Antibody mutations against a Methylophaga magnesium transporter

The target is a magnesium transporter from Methylophaga, possibly a single domain of it: MIFLIFTEEGLLEAAEEIEQHQASVWINPTLENNTVIENLSKAGCAISVLLDEIDANNEKAVMQALTHVESQTTDTEIYVELS

The starting antibody Fv, numbered sequentially along each chain, is: VH: EVQLVQSGAEVKKPGESLKISCKGSGYDFTKYIIGWVRQMPGKGLEWMGIILPAYGFTRYSPSFQGQVTISADKSITTAYLQWSSLKASDTAMYYCARVGYLLGDYSMHWGQGTLVTVSS VL: DIVMTQTPLSSPVTLGQPASISCRSSQSLDDNPDQSSLYWLQQRPGQPPRLLIYEASNRYSGVPDRFSGSGAGTDFTLKISRVEAEDVGVYYCMQSLFWPRTFGGGTKVEIK

Predicted complex (target, then binder):
Amino acid sequence: MIFLIFTEEGLLEAAEEIEQHQASVWINPTLENNTVIENLSKAGCAISVLLDEIDANNEKAVMQALTHVESQTTDTEIYVELS
Amino acid sequence: EVQLVQSGAEVKKPGESLKISCKGSGYDFTKYIIGWVRQMPGKGLEWMGIILPAYGFTRYSPSFQGQVTISADKSITTAYLQWSSLKASDTAMYYCARVGYLLGDYSMHWGQGTLVTVSS
Amino acid sequence: DIVMTQTPLSSPVTLGQPASISCRSSQSLDDNPDQSSLYWLQQRPGQPPRLLIYEASNRYSGVPDRFSGSGAGTDFTLKISRVEAEDVGVYYCMQSLFWPRTFGGGTKVEIK
Repeated sequence: MIFLIFTEEGLLEAAEEIEQHQASVWINPTLENNTVIENLSKAGCAISVLLDEIDANNEKAVMQALTHVESQTTDTEIYVELS
Repeated sequence: EVQLVQSGAEVKKPGESLKISCKGSGYDFTKYIIGWVRQMPGKGLEWMGIILPAYGFTRYSPSFQGQVTISADKSITTAYLQWSSLKASDTAMYYCARVGYLLGDYSMHWGQGTLVTVSS
Repeated sequence: DIVMTQTPLSSPVTLGQPASISCRSSQSLDDNPDQSSLYWLQQRPGQPPRLLIYEASNRYSGVPDRFSGSGAGTDFTLKISRVEAEDVGVYYCMQSLFWPRTFGGGTKVEIK
């Protein structure tokens, strides 16, 4: 199971479910040093950082990020943060 | 041949629930976005929201957030638009549309529309 | 939300004459690479919409060459070089760069 997270709010809302599933998490660069991410990493969740900051209101950017994440995994369950 | 076939016209009363459908065929249902578009009588087009069935990814336009539910059933290649409590202002034509989302995919296909009439 | 403004609201045209429809967006629709996320749709009476032009200037498959799109940034134009009876309907511009996708208010093309 993969989570694609763009904002701190989205990260906080999903954190419990991410840990429970031992999920892989893809995050915006500005979230890399967030304490929630540090805790998830210590809990065994794989953390990946997107190359560019994604504005959740930019539909094309969100869809391109999703396509990129899809290309990097065989996992078919991807949760995407909604704005 | 790509086809989107929508469920038939509905006549409902305010407060009733409704779920309308859009069945896709002739393509891989999990590889495309399905969107719902509203057209009020004599008015233009409005995006309501989208779903990518592969992942259950849904996104709503702000004015429709909390007003409707968009869902899909991959096993029968069908997308849904659902109201828990209809209002008279929900009287409109509703279209589903299949749109490409991958880089370089500009394809677009439309269902025939579902007329929903809500009146007492 | 990105506001899409179409002019004119109605375009009565003599058969065989040209029609021109303008669309202006409240923000630039240019994306990277240098293309515009601007679409033109046609809705014939009693029918669903259909795609005519994608990325401002590219005709979609099966669209006659009398339809052409142009523009960039915030200003876009759809032209019909010679209006035919089957071209009667409402034409919409649509942007897909920013969520939510938004349509222009529509331009009714009719035969006078």

All structures and binding outcomes described here are predicted by computation, and none has been measured.

The first candidate has tyrosine in place of heavy-chain Phe57 and glutamine in place of light-chain Phe98. It ranks lower than the starting design, which stays the best design so far. Both mutations add polarity, but neither design can be placed reliably on the target, so no contact explains the loss.

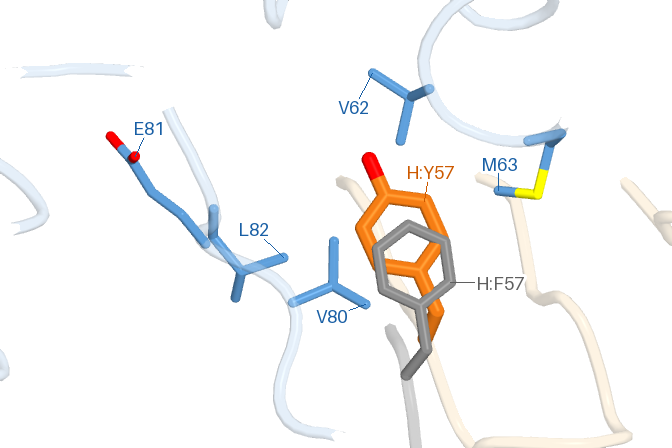
Tyrosine in place of heavy-chain Phe57 near target Met63, Val80 and Leu82, with the old side chain in gray, the new one in orange and target residues in blue. Only one of the repeated predictions is pictured each time, with dashes for its possible hydrogen bonds; a bond that most other predictions lack is treated as absent in the text.

Proline in place of light-chain Leu97, with histidine in place of light-chain Phe98, scores below the starting design. Proline restricts the backbone and could distort this loop, CDR-L3, but the binding mode remains uncertain and the two effects cannot be separated.

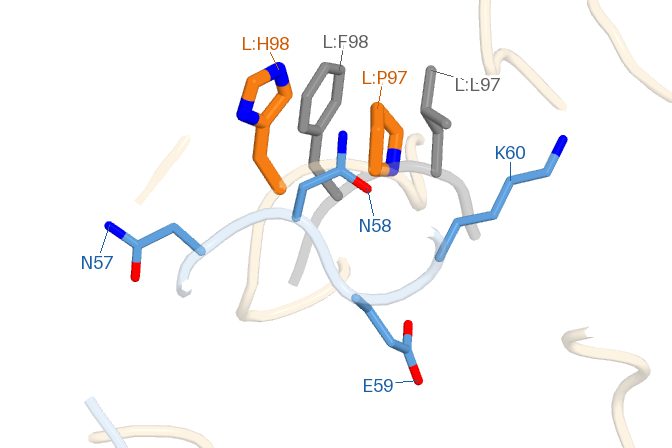
Proline and histidine in place of light-chain Leu97 and Phe98, with target Asn57 through Lys60.

Histidine in place of light-chain Arg101 gives a predicted loss. CDR-L3 trades a long, positive side chain for a shorter, mostly neutral one. The charge may matter against this acidic target, though there is no dependable model of the complex to check.

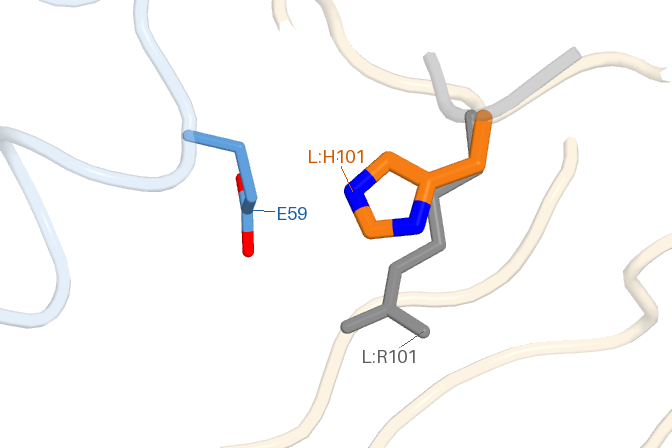
Histidine in place of light-chain Arg101, with target Glu59.

With valine in place of heavy-chain Ile50, the candidate ranks lower. The mutation shortens a hydrophobic CDR-H2 side chain by one carbon. Where the antibody sits is still unresolved, and so is the cause.

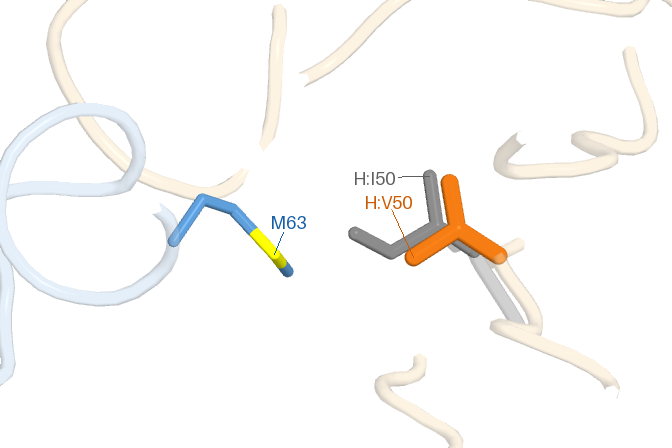
Valine in place of heavy-chain Ile50, with target Met63.

Lysine in place of light-chain Asp31 and tyrosine in place of light-chain Trp99 together score below the starting design. One reverses a charge in CDR-L1 and the other shrinks an aromatic side chain in CDR-L3. Without trustworthy contacts, either could be responsible.

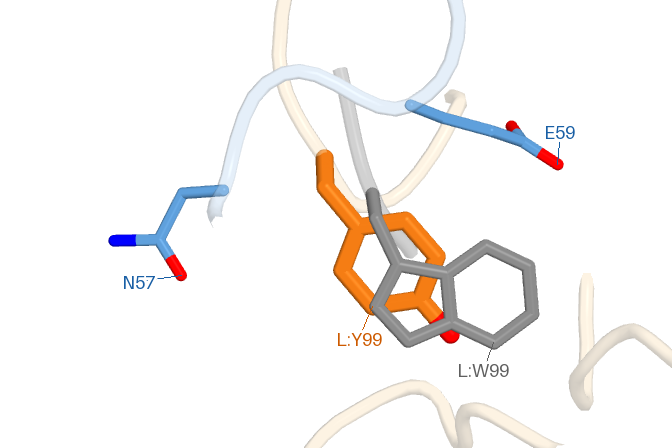
Tyrosine in place of light-chain Trp99, with target Asn57 and Glu59.

Leucine in place of heavy-chain Val99, with tyrosine in place of light-chain Phe98, ranks higher and becomes the best design so far. The antibody now takes a well-defined position on the target. Light-chain Tyr98 rests against target Asn58, while heavy-chain Leu99 has no consistent contact. Tyrosine may suit its polar neighbor, and leucine may shape CDR-H3 from within, but the credit belongs to the pair.

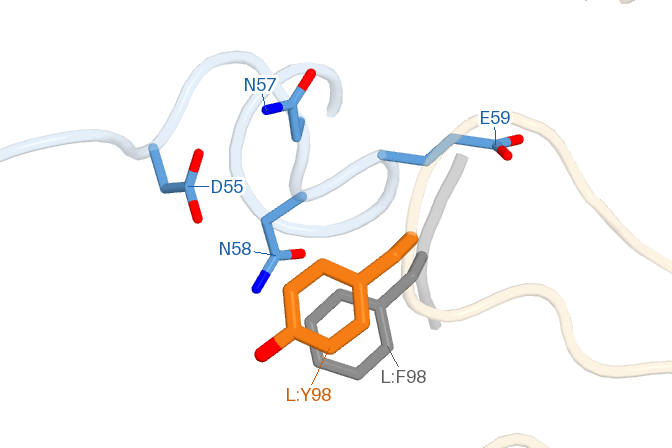
Tyrosine in place of light-chain Phe98, with target Asp55, Asn57, Asn58 and Glu59.

Lysine in place of light-chain Ser96 brings a large predicted loss against the best design so far. This CDR-L3 serine only grazes target Glu59, and with lysine the complex is no longer modelled with confidence. Despite the opposite charge nearby, there may be too little room for a long side chain.

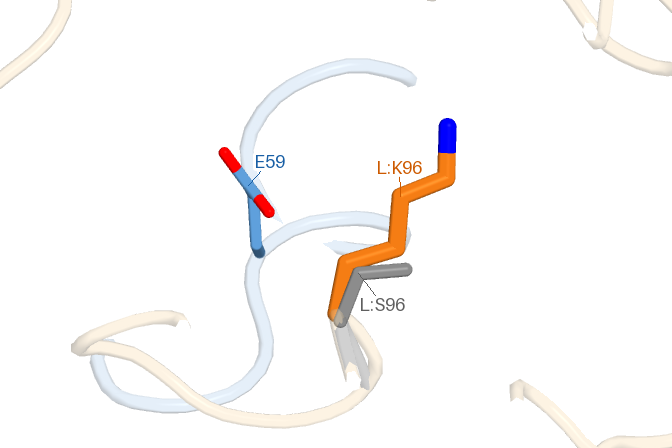
Lysine in place of light-chain Ser96, with target Glu59.

Phenylalanine in place of heavy-chain Tyr101 ranks lower, so tyrosine stays. Either ring at this CDR-H3 position lies against target Met63. The missing hydroxyl appears to matter, although that shared contact does not show why.

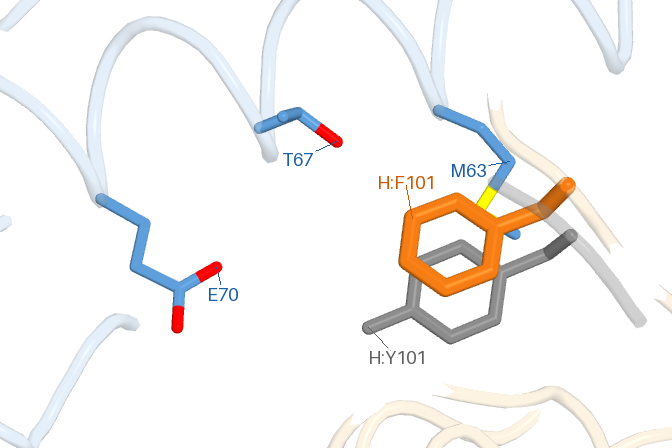
Phenylalanine in place of heavy-chain Tyr101, with target Met63, Thr67 and Glu70.

Valine in place of heavy-chain Phe57 yields a predicted gain and is carried forward. Phenylalanine contacts target Met63 and Val80, whereas valine meets target Leu82. Elsewhere in CDR-H2, heavy-chain Leu52 now reaches target Met63, and heavy-chain Arg59 gains a hydrogen bond to target Asn57 and packing against target Leu82. The smaller side chain plausibly lets the whole loop settle onto this hydrophobic patch.

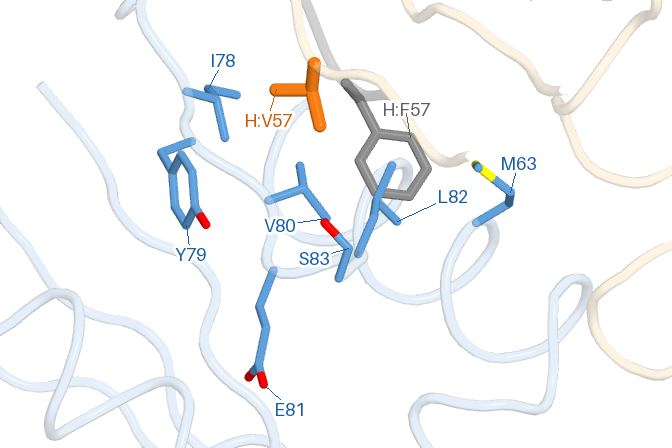
Valine in place of heavy-chain Phe57, with target Met63 and Ile78 through Ser83.

With phenylalanine in place of light-chain Trp99, the candidate scores above the best design so far and replaces it. Both residues form a backbone-to-backbone hydrogen bond with target Asn57 and lean on target Glu59. The smaller ring may fit more easily, but the unchanged contacts leave the gain unexplained.

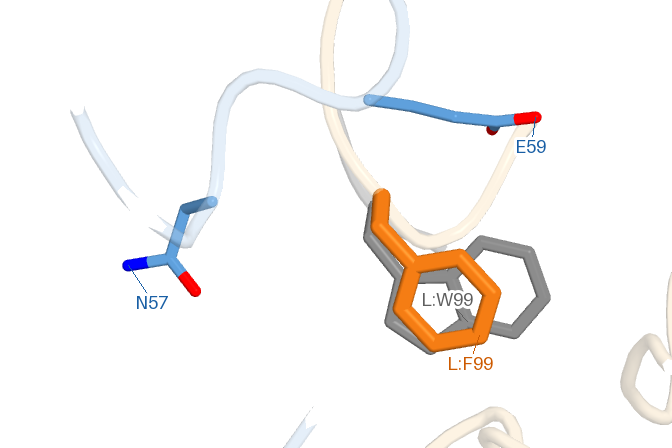
Phenylalanine in place of light-chain Trp99, with target Asn57 and Glu59.

Tyrosine in place of light-chain Gln35 and alanine in place of light-chain Leu97 rank far lower and are dropped. Gln35, in CDR-L1, has no stable target contact, while the Leu97 backbone hydrogen bonds to that of target Glu59. After the mutations, the antibody's placement becomes uncertain. Alanine could make the same bond, so perhaps the leucine side chain supports the loop, or the added tyrosine crowds its neighbors.

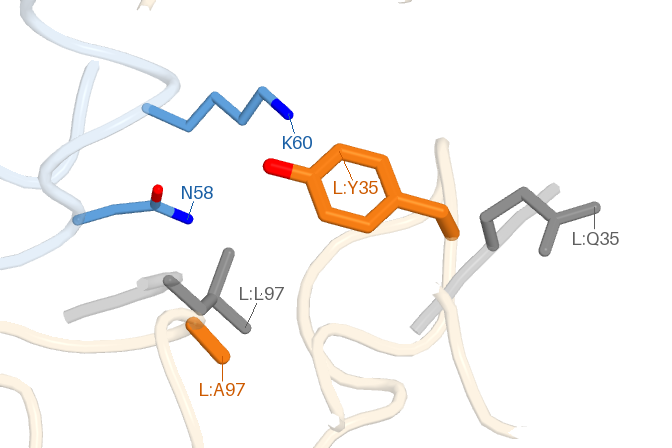
Alanine and tyrosine in place of light-chain Leu97 and Gln35, with target Asn58 and Lys60.

Phenylalanine in place of heavy-chain Ile33, with proline in place of heavy-chain Arg59, produces a large predicted loss. Beforehand, Ile33 in CDR-H1 touches target Met63. Arg59 hydrogen bonds to target Asn57 and to the backbone of target Ala56 and Leu82, and also lies along that leucine. The candidate has no reliable binding mode. Proline cannot donate those bonds, and phenylalanine may be too bulky, so both could contribute.

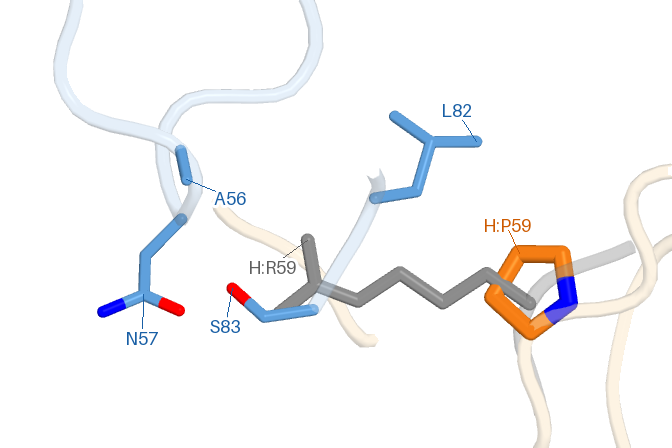
Proline in place of heavy-chain Arg59, with target Ala56, Asn57, Leu82 and Ser83.

A candidate with glycine in place of heavy-chain Arg59 and asparagine in place of light-chain Ser96 scores far below the best design so far. Glycine loses the arginine's hydrogen bonds and only brushes target Leu82, while asparagine, like serine, skims target Glu59 and Lys60. Heavy-chain Ile50 gains packing with target Leu82, as does heavy-chain Tyr55 with target Glu70 and Thr76, but heavy-chain Tyr101 and Leu102 part from target Leu66 and Thr67, respectively. Removing arginine is the likelier cause, though it is not tested alone.

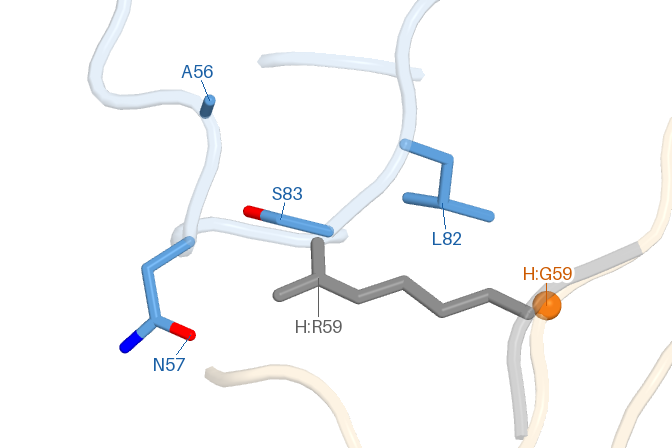
Glycine in place of heavy-chain Arg59, with target Ala56, Asn57, Leu82 and Ser83.

Methionine in place of heavy-chain Tyr55 and arginine in place of heavy-chain Tyr101 rank far lower and are not kept. Both tyrosines hydrogen bond to target Glu70, and Tyr55 in CDR-H2 also covers target Leu66 and Ile78. Methionine meets target Tyr79 instead. Arginine keeps the packing against target Met63 and Leu66, hydrogen bonds to target Thr67 and forms a salt bridge with target Glu70. Heavy-chain Lys31 also pairs with that glutamate, and heavy-chain Arg59 reaches target Ser83. However, heavy-chain Leu52 loses its packing with target Met63, as does light-chain Arg101 with target Glu59. The new charge pairs apparently cannot make up for the fit of the aromatic rings.

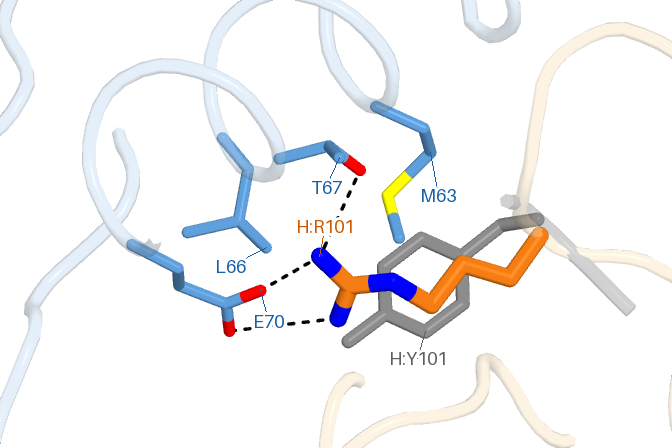
Arginine in place of heavy-chain Tyr101, with target Met63, Leu66, Thr67 and Glu70.

Lysine in place of heavy-chain Leu102, with serine in place of light-chain Asn32, gives a predicted gain, and both are kept. In CDR-H3, leucine's contact with target Thr67 gives way to a salt bridge between lysine and target Glu70. Light-chain position 32 has no persistent target contact before or after. The salt bridge, added here with both tyrosines intact, is the likelier explanation, though an indirect effect of serine is possible.

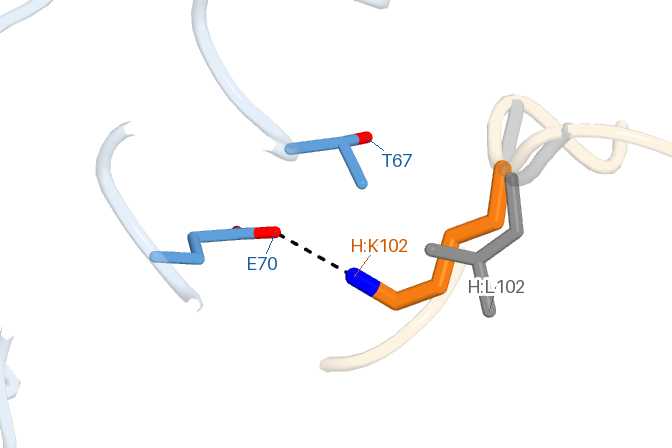
Lysine in place of heavy-chain Leu102, with target Thr67 and Glu70.

This candidate is the best overall, ranking far higher than the start and with a confidently predicted interface. It carries heavy-chain Val57, Leu99 and Lys102 and light-chain Ser32, Tyr98 and Phe99: VH: EVQLVQSGAEVKKPGESLKISCKGSGYDFTKYIIGWVRQMPGKGLEWMGIILPAYGVTRYSPSFQGQVTISADKSITTAYLQWSSLKASDTAMYYCARLGYKLGDYSMHWGQGTLVTVSS VL: DIVMTQTPLSSPVTLGQPASISCRSSQSLDDSPDQSSLYWLQQRPGQPPRLLIYEASNRYSGVPDRFSGSGAGTDFTLKISRVEAEDVGVYYCMQSLYFPRTFGGGTKVEIK

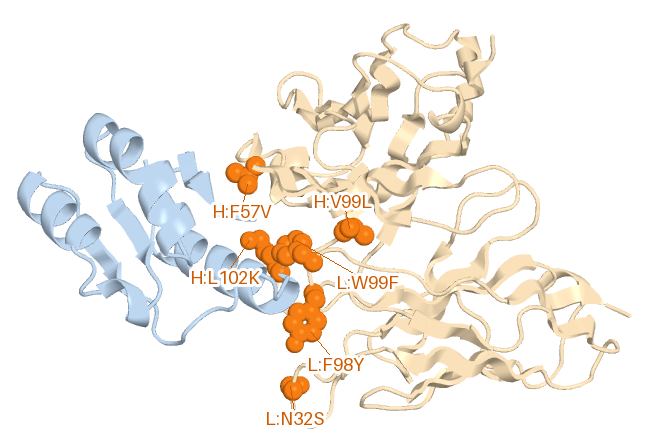
The whole final complex, with the target in pale blue, the antibody in pale orange and side chains that differ from the start as orange spheres.

The predictions favor a heavy chain that covers the target's hydrophobic patch, formed by helical Met63 and Leu66, strand residues Ile78 and Val80, and nearby Leu82. Aliphatic side chains at heavy-chain positions 33, 52 and 57 serve here, with valine preferred to phenylalanine at 57. Heavy-chain Tyr55 and Tyr101 combine packing with hydrogen bonds to target Glu70, heavy-chain Lys102 complements its charge, and heavy-chain Arg59 hydrogen bonds to the target's loops.

In the light chain, they favor acidic Asp31 and Glu55 opposite target Lys60, and basic Arg101 opposite target Glu59. Light-chain Leu97, Tyr98 and Phe99 lie along target Asn57 through Lys60, held by packing and backbone hydrogen bonds.

The predictions disfavor lysine at light-chain 96, histidine at light-chain 101, valine at heavy-chain 50 and phenylalanine at heavy-chain 101. Paired mutations also suggest avoiding proline in the contact loops, the loss of heavy-chain Arg59 or light-chain Leu97, and trading the heavy-chain interface tyrosines for flexible side chains, even when a salt bridge results.